# Side-chain preferences of a minibinder for a Chaetoceros glutathione S-transferase

The starting design is a helical minibinder of 86 residues that lays its third helix against a largely loop-built surface of a glutathione S-transferase from Chaetoceros, with helices 2 and 4 on the flanks. All structures and outcomes here are computed predictions, untested by experiment.

Target sequence: MGNSCATPSTEKPKLIYWAVHGRSDFCQAMLYAGNIEFELDEDTANAWPAAKEETPFGQIPILKHGGLTIGQGGAINRYCARLAGLYPIDVQAAAQCDMFLEEVMDIFGGLFKGKFAEGDKAAAWKMLEEEFLPKHFGLLEKNLKSSGKPFLGGDKPNAADVAFWAVYNIYTKASVNTEAAIAECPTLKATLAETEKLGNLVNFPDRHLYFSADPSNGAY

Starting binder sequence: VSDEDVQEFIDEFIEIMSKTMSKEELEKLKKELEKMWKNLKDPELLLLDLRPLVHEGMAKNEEEQDALFELINKMSEKVKEAKRRQ

Computed backbone of the complex, before any changes:
């Protein structure tokens, strides 16, 4: 008797990354929202680059699931979203989900602009609070108003809403003042509470964070 | 580990980066690393912060990234050894 049936599909996904808030939060949030158990292999990450030859592109995070190994954060995010039932099958809905996922990744990129700021770091963090976040949150709110839908995913939250929840969580944990920006975006703001109700997302872990807008914090 | 151990780590970090950064950039980076140490006061947290930062863009190329991780991993072993002696 062969074991050709579904053996890889019954194993837990294994994510190789550090136990920090950051680039892997998006795929992890997808798994939490879908009630999908997974392993975070931080030990392999802490030995980096020992596992580099095992990775498709010489980088982490990577996800292993059964016989599959995938790299690239965006691909991992979409794979986890599919496992969670959060990624649209319809080609046009998937394209909209993808464009929002990419916009969320641009928002995530803003944290590096604060962290690696040339010159006045306090001014860079303030620029994120007063210009960058209002601009990007405002663009998402404009899309929600134009669609007439309550969520980035339309009538229900999908991967786009989970990704936004995750980046918002990172920014708030980084001591960036998000309140003024999100207050101007009532539809977008409303998605956060409803998205958090998905699966086990409310129990998303509190981890170490290597970004902070607070100059007294070691992560500044 | 001692403050001297961490300062030696920072100096080696700067030496690795000296191949790709200007003198002005190196001085700013050194001050940033020293500030991280001063504020964290925990070598495990310092290394935990540096791993994703080096991976995400602090290093300008793969050779530099690999060298920085070798240094980080060497310091990580020092930290582990120091904890076993407590």
């Amino acid at each position: 008797m062969g074991n050709s049936c579904a053996t890889p599909s019954t194993e837990k996904p294994k994510l190789i990354y550090w136990a920090v808030h950051g680039r892997s939060d998006f795929c992890q949030a997808m798994l939490y929202a879908g009630n999908i158990e997974f392993e975070l292999d931080e030990d392999t990450a802490n030995a980096w680059p020992a596992a580099k030859e095992e990775t498709p592109f010489g980088q982490i995070p990577i996800l292993k699931h059964g016989g599959l190994t995938i790299g690239q954060g965006g691909a991992i995010n979409r794979y986890c979203a599919r496992l969670a039932g959060l990624y649209p099958i319809d080609v046009q809905a998937a394209a909209q989900c993808d464009m929002f996922l990419e916009e969320v990744m641009d928002i995530f990129g803003g944290l590096f602009k604060g962290k690696f700021a040339e010159g006045d770091k306090a001014a860079a963090w303030k620029m994120l609070e007063e210009e960058f976040l209002p601009k990007h949150f405002g663009l998402l709110e404009k899309n929600l108003k134009s669609s007439g839908k309550p969520f980035l995913g339309g009538d229900k939250p999908n991967a786009a809403d989970v990704a936004f929840w995750a980046v918002y969580n990172i920014y708030t944990k980084a001591s960036v003042n998000t309140e003024a920006a999100i207050a101007e975006c009532p539809t977008l703001k409303a998605t956060l509470a409803e998205t958090e109700k998905l699966g086990n997302l409310v129990n998303f872990p509190d981890r170490h964070l290597y970004f902070s807008a607070d100059p007294s914090n070691g992560a500044y | 580990v001692s403050d001297e151990d961490v300062q030696e780590f920072i100096d080696e970090f700067i030496e690795i980066m000296s191949k790709t950064m200007s003198k002005e950039e190196l001085e700013k980076l050194k001050k940033e690393l020293e500030k991280m140490w001063k504020n964290l006061k925990d070598p495990e947290l310092l290394l935990l912060d540096l791993r994703p930062l080096v991976h995400e863009g602090m290093a300008k190329n793969e050779e530099e990234q690999d060298a920085l991780f070798e240094l980080i991993n060497k310091m990580s072993e020092k930290v582990k050894e120091a904890k076993r002696r407590q």

Along helix 3, the binder's Leu48, Arg51, Pro52, Leu53 and His55 cover a patch that includes the target's Trp18, Val20, Trp48, Phe116 and Tyr210. Binder Asp49 hydrogen-bonds to target His208, and binder Glu56 pairs with target Arg23. Each variant is made from, and compared with, the baseline, meaning the best design so far. Mutations always refer to the binder.

## 1. Positions 32, 56 and 65

Introduced together, Glu32 to Ala, Glu56 to Trp and Gln65 to Leu give a lower predicted affinity. The first two remove salt bridges to the target's Lys121 and Arg23. The tryptophan still lies against Arg23 and hydrogen-bonds to target Tyr17, while the leucine finds no stable partner. The lost charge pairs plausibly outweigh the new bond.

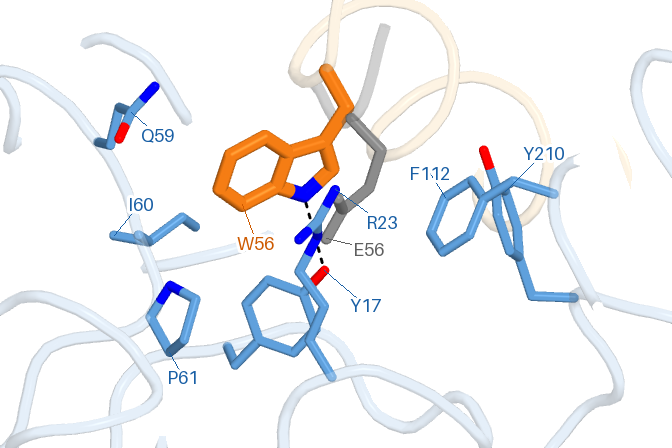
Glu56 to Trp near target Tyr17, Arg23 and Gln59, with the old side chain gray, the new one orange and target residues blue. Each close-up shows one of several predicted models, with close polar atoms joined by dashes; the text follows the consensus of the predictions, so the two can differ.

## 2. Position 58

Met58 to Lys greatly weakens predicted binding. From the loop after helix 3, the methionine rests on target Phe116, whereas lysine makes no lasting contact. This aromatic surface appears to favor an uncharged partner.

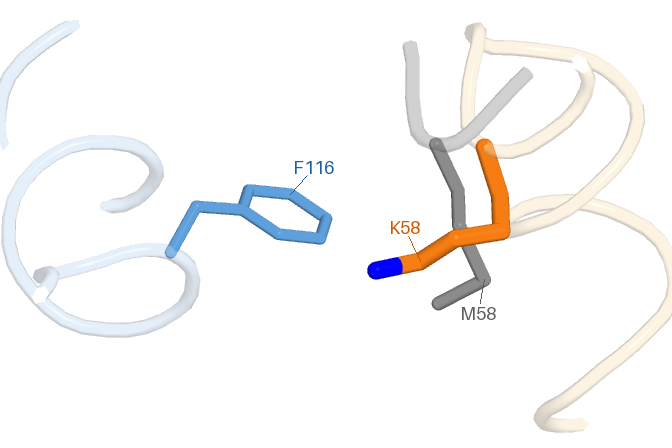
Met58 to Lys beside target Phe116.

## 3. Positions 40, 45 and 49

With Leu40 to Gln, Leu45 to Asn and Asp49 to Tyr, the target is expected to find the binder a much looser partner. The glutamine only grazes target Gly218, and the asparagine replaces packing on target His208 with a hydrogen bond. The tyrosine abandons His208 for target Lys115 and Ala219. The new polar bonds seem a poor trade for the original fit.

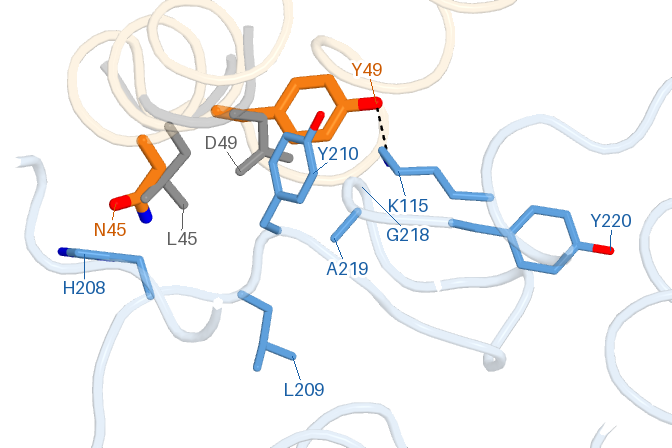
Asp49 to Tyr and Leu45 to Asn near target Lys115, His208 and Ala219.

## 4. Positions 48, 52 and 56

If Leu48 to Phe, Pro52 to Glu and Glu56 to Ala are made, the binder is predicted to bind far worse. No reliable arrangement of the complex emerges, so any explanation rests on the old contacts. A charge replaces the proline lying on target Trp18 and Tyr210, and target Arg23 loses its acidic partner; either could be costly.

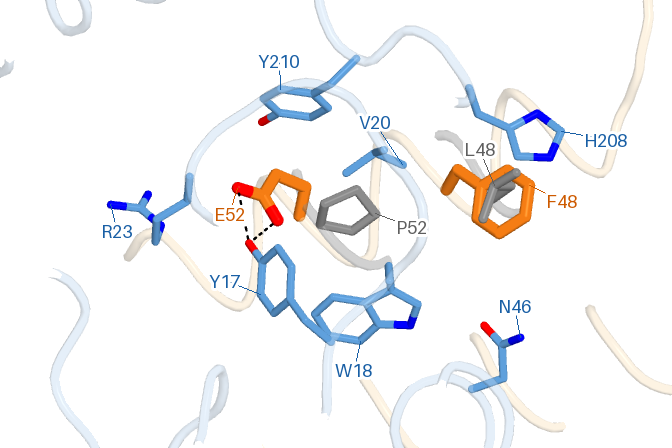
Pro52 to Glu and Leu48 to Phe near target Trp18, Val20 and Tyr210.

## 5. Positions 48, 56 and 69

The binder bearing Leu48 to Ala, Glu56 to Val and Phe69 to Tyr falls far below the baseline in predicted binding. Its placement is again uncertain. Alanine offers less surface to target Val20 and His208, valine cannot form a salt bridge, and tyrosine adds a hydroxyl to a ring that sat on target Trp18, Trp48 and Pro49. Their separate effects are unresolved.

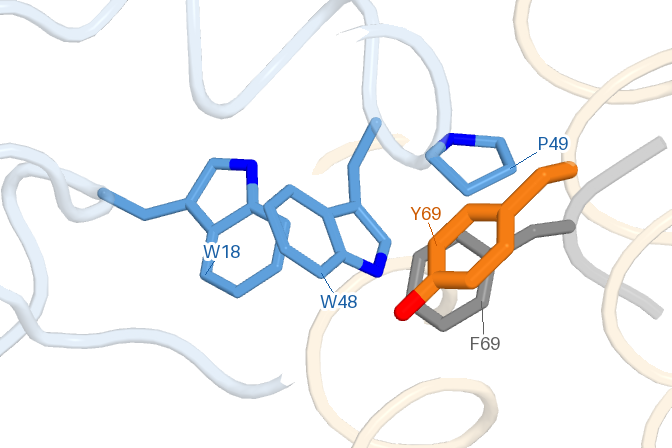
Phe69 to Tyr beside target Trp18, Trp48 and Pro49.

## 6. Positions 45, 48 and 51

Leu45 to Phe, Leu48 to Glu and Arg51 to Phe give a severely compromised predicted affinity, with no trustworthy binding geometry. The glutamate puts a charge where leucine met target Val20, and phenylalanine cannot reproduce the arginine's hydrogen bond to the backbone of target Asn46. Both are possible causes.

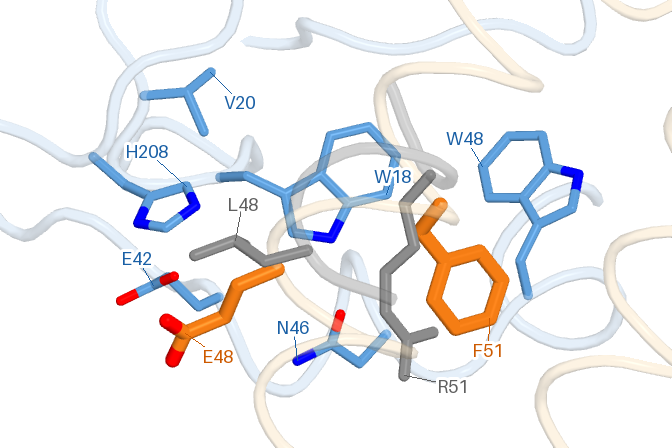
Leu48 to Glu and Arg51 to Phe near target Trp18, Val20 and Asn46.

## 7. Positions 28, 35 and 55

Lys28 to Arg, Lys35 to Ala and His55 to Met improve predicted binding. The helix 2 lysines only brushed the target, and their replacements hold no contact. Methionine keeps the histidine's packing on target Trp18, Trp48, Gln59 and Ile60 but gives up its hydrogen bond to the Ile60 backbone. A flexible nonpolar chain may suit this tryptophan-lined site, although its contribution is not isolated. All three mutations enter the baseline.

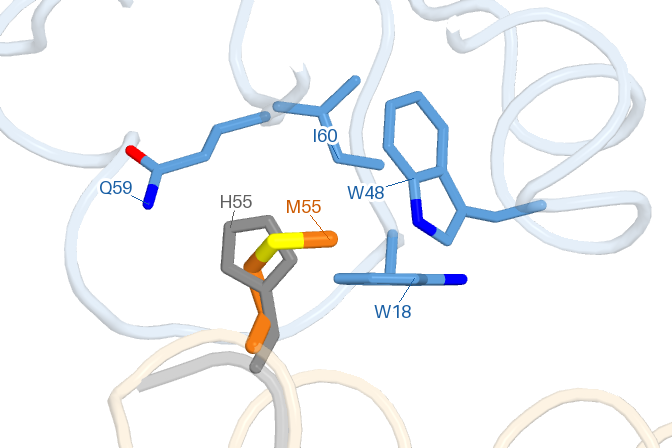
His55 to Met among target Trp18, Trp48, Gln59 and Ile60.

## 8. Positions 56, 58 and 62

Engineering in Glu56 to Lys, Met58 to Leu and Glu62 to Trp should make the binder a far looser partner, by prediction. The lysine sets a positive charge beside target Arg23, probably turning attraction into repulsion. Leucine, though nonpolar, fails to hold target Phe116, and the tryptophan on helix 4 forfeits a salt bridge to target Lys52.

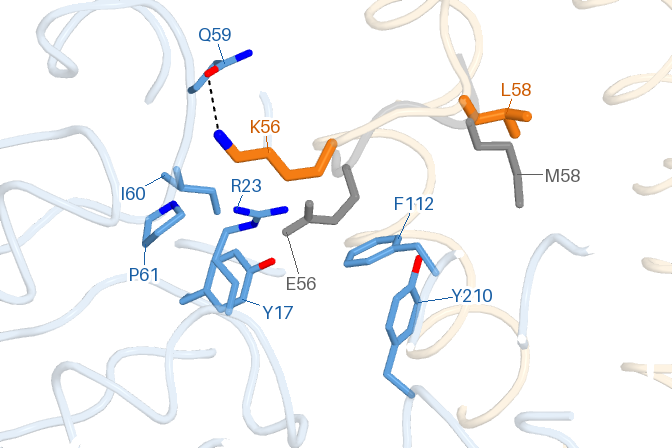
Glu56 to Lys and Met58 to Leu, with target Tyr17, Arg23 and Phe112.

## 9. Positions 55, 58 and 69

Given Met55 to Gln, Met58 to Tyr and Phe69 to Asp, the binder is expected to bind worse. Glutamine restores the hydrogen bond to the backbone of target Ile60, and tyrosine stays on target Phe116. However, glutamine loses target Trp48, and aspartate leaves both that residue and target Trp18 for target Pro49. Reduced cover of the tryptophans is a likely cost.

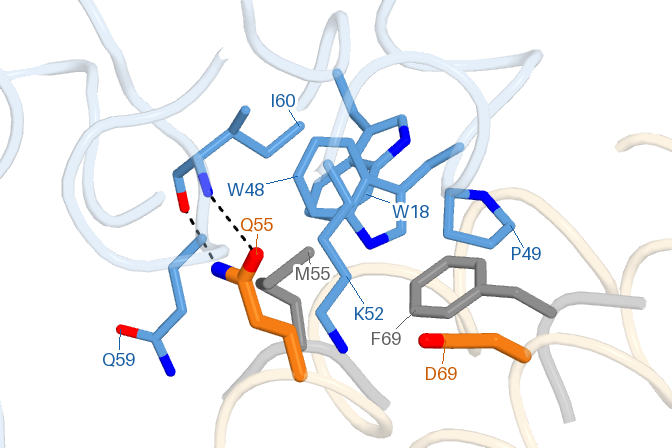
Met55 to Gln and Phe69 to Asp near target Trp18, Trp48, Pro49 and Ile60.

## 10. Positions 36, 45 and 62

The variant with Met36 to Tyr, Leu45 to Ser and Glu62 to Thr underperforms the baseline in predicted binding. Tyrosine gains packing on target Gly218, but serine scarcely reaches target His208 and threonine cannot pair with the charge of target Lys52. The gain on helix 2 apparently does not repay these losses.

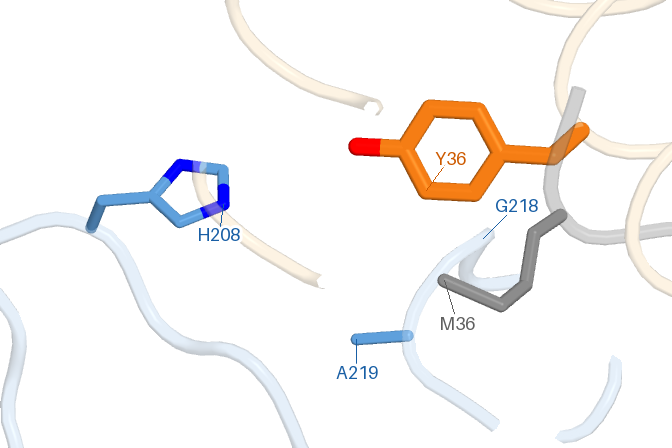
Met36 to Tyr near target Gly218 and Ala219.

## 11. Positions 48, 52 and 53

Introducing Leu48 to Arg, Pro52 to Arg and Leu53 to Ala sharply lowers predicted affinity. The complex cannot be modelled with confidence. Two long, charged chains replace residues on the central nonpolar patch, and alanine trims the leucine that met target Lys115, Phe116 and Tyr210, which together may undermine the seating of helix 3.

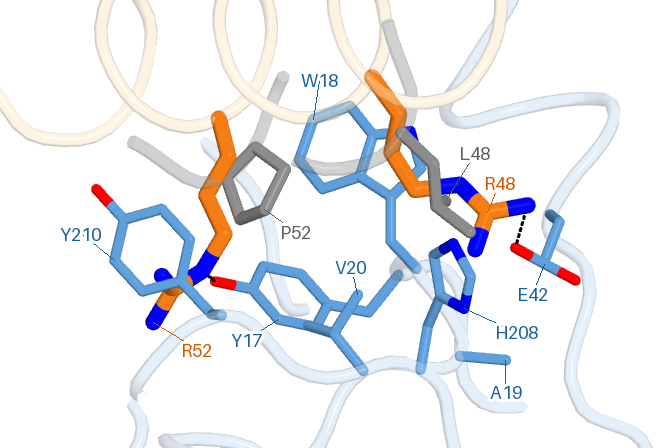
Pro52 to Arg and Leu48 to Arg near target Trp18, Val20 and Tyr210.

## 12. Positions 32, 36 and 40

Glu32 to Arg, Met36 to Ser and Leu40 to Glu, all on helix 2, markedly weaken computed binding. Arginine hydrogen-bonds to the backbone of target Lys115, but replaces the salt bridge to target Lys121 with a like charge near both lysines. Serine and glutamate merely skim target Gly218. Repulsion and lost leucine packing may both contribute.

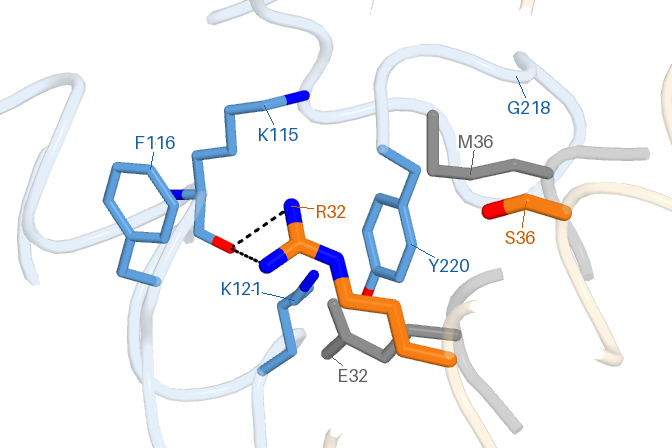
Glu32 to Arg and Met36 to Ser near target Lys115, Lys121 and Gly218.

## 13. Positions 48, 52 and 66

If Leu48 to Arg, Pro52 to Ile and Asp66 to Ala are built in, the target is predicted to find a much looser partner. Arginine pairs with target Glu42 and lies on target Trp18, but leaves target Val20 and His208. Isoleucine keeps the proline's contacts and adds Val20, while alanine drops a salt bridge to target Lys52. These mixed changes do not readily explain so large a decline.

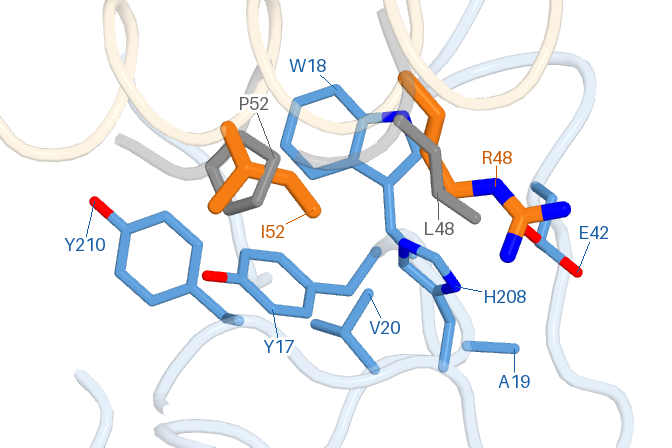
Pro52 to Ile and Leu48 to Arg near target Trp18, Val20, Glu42 and Tyr210.

## 14. Position 49

If Asp49 to Ser is made, the binder is predicted to bind better. Serine keeps the hydrogen bond to target His208 while shedding packing on that residue and target Tyr210, and binder Pro52 now reaches target Val20. A small, neutral group may supply the bond at a lower cost of burial than a carboxylate. The mutation joins the baseline.

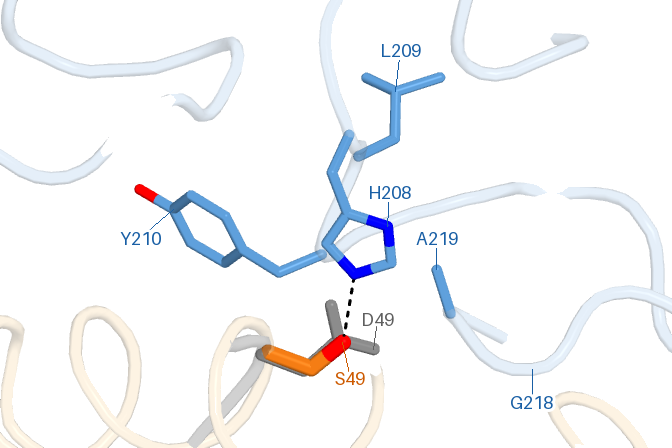
Asp49 to Ser near target His208 and Tyr210.

## 15. Position 40

The binder bearing Leu40 to Asn trails the baseline in predicted binding. Leucine rests on target Gly218, whereas asparagine holds no contact. Glutamine and glutamate also lost this packing, suggesting that the glycine is better met by a nonpolar chain. Leucine is retained.

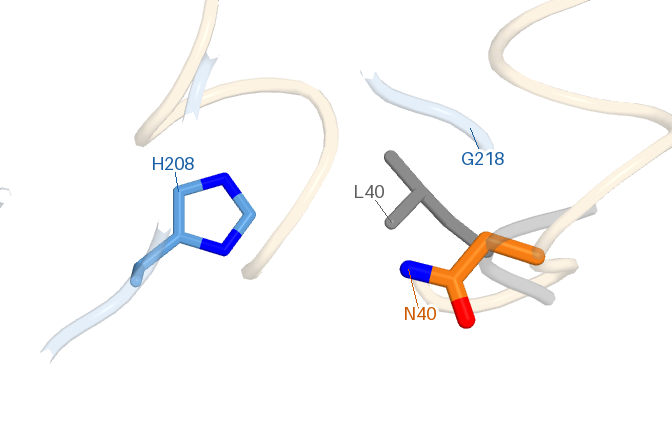
Leu40 to Asn near target His208 and Gly218.

## What the target wants from a binder

The best design is variant 14, which carries Lys28 to Arg, Lys35 to Ala, Asp49 to Ser and His55 to Met. Its interface is confidently modelled, and its predicted binding is far better than that of the start.

Final binder sequence: VSDEDVQEFIDEFIEIMSKTMSKEELERLKKELEAMWKNLKDPELLLLSLRPLVMEGMAKNEEEQDALFELINKMSEKVKEAKRRQ

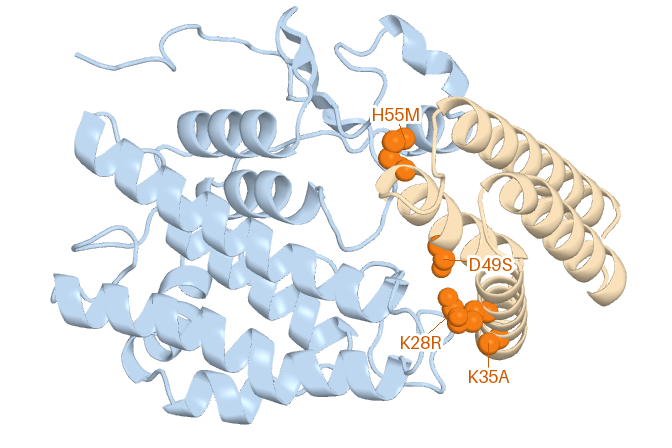
The final complex, with the target pale blue, the binder pale orange and side chains differing from the start as orange spheres.

The predictions favor a largely nonpolar core: binder Leu48, Pro52, Leu53, Met55 and Phe69 over the target's Trp18, Val20, Trp48, Phe116 and Tyr210. Around it, they favor binder Leu40 on target Gly218, binder Met58 on target Phe116, and binder Leu45 and a small, neutral Ser49 at target His208. Binder Arg51 supplies a hydrogen bond to the backbone of target Asn46.

Acidic side chains are preferred opposite the target's positive charges: binder Glu32 at Lys121, binder Glu56 at Arg23, and binder Glu62 and Asp66 at Lys52. The predictions disfavor positive charges at binder positions 32, 56 and 58, charges in the core, and polar replacements for the flanking leucines. Only the preferences at positions 40, 49 and 58 rest on single mutations; the others are inferred from combined changes and modelled contacts.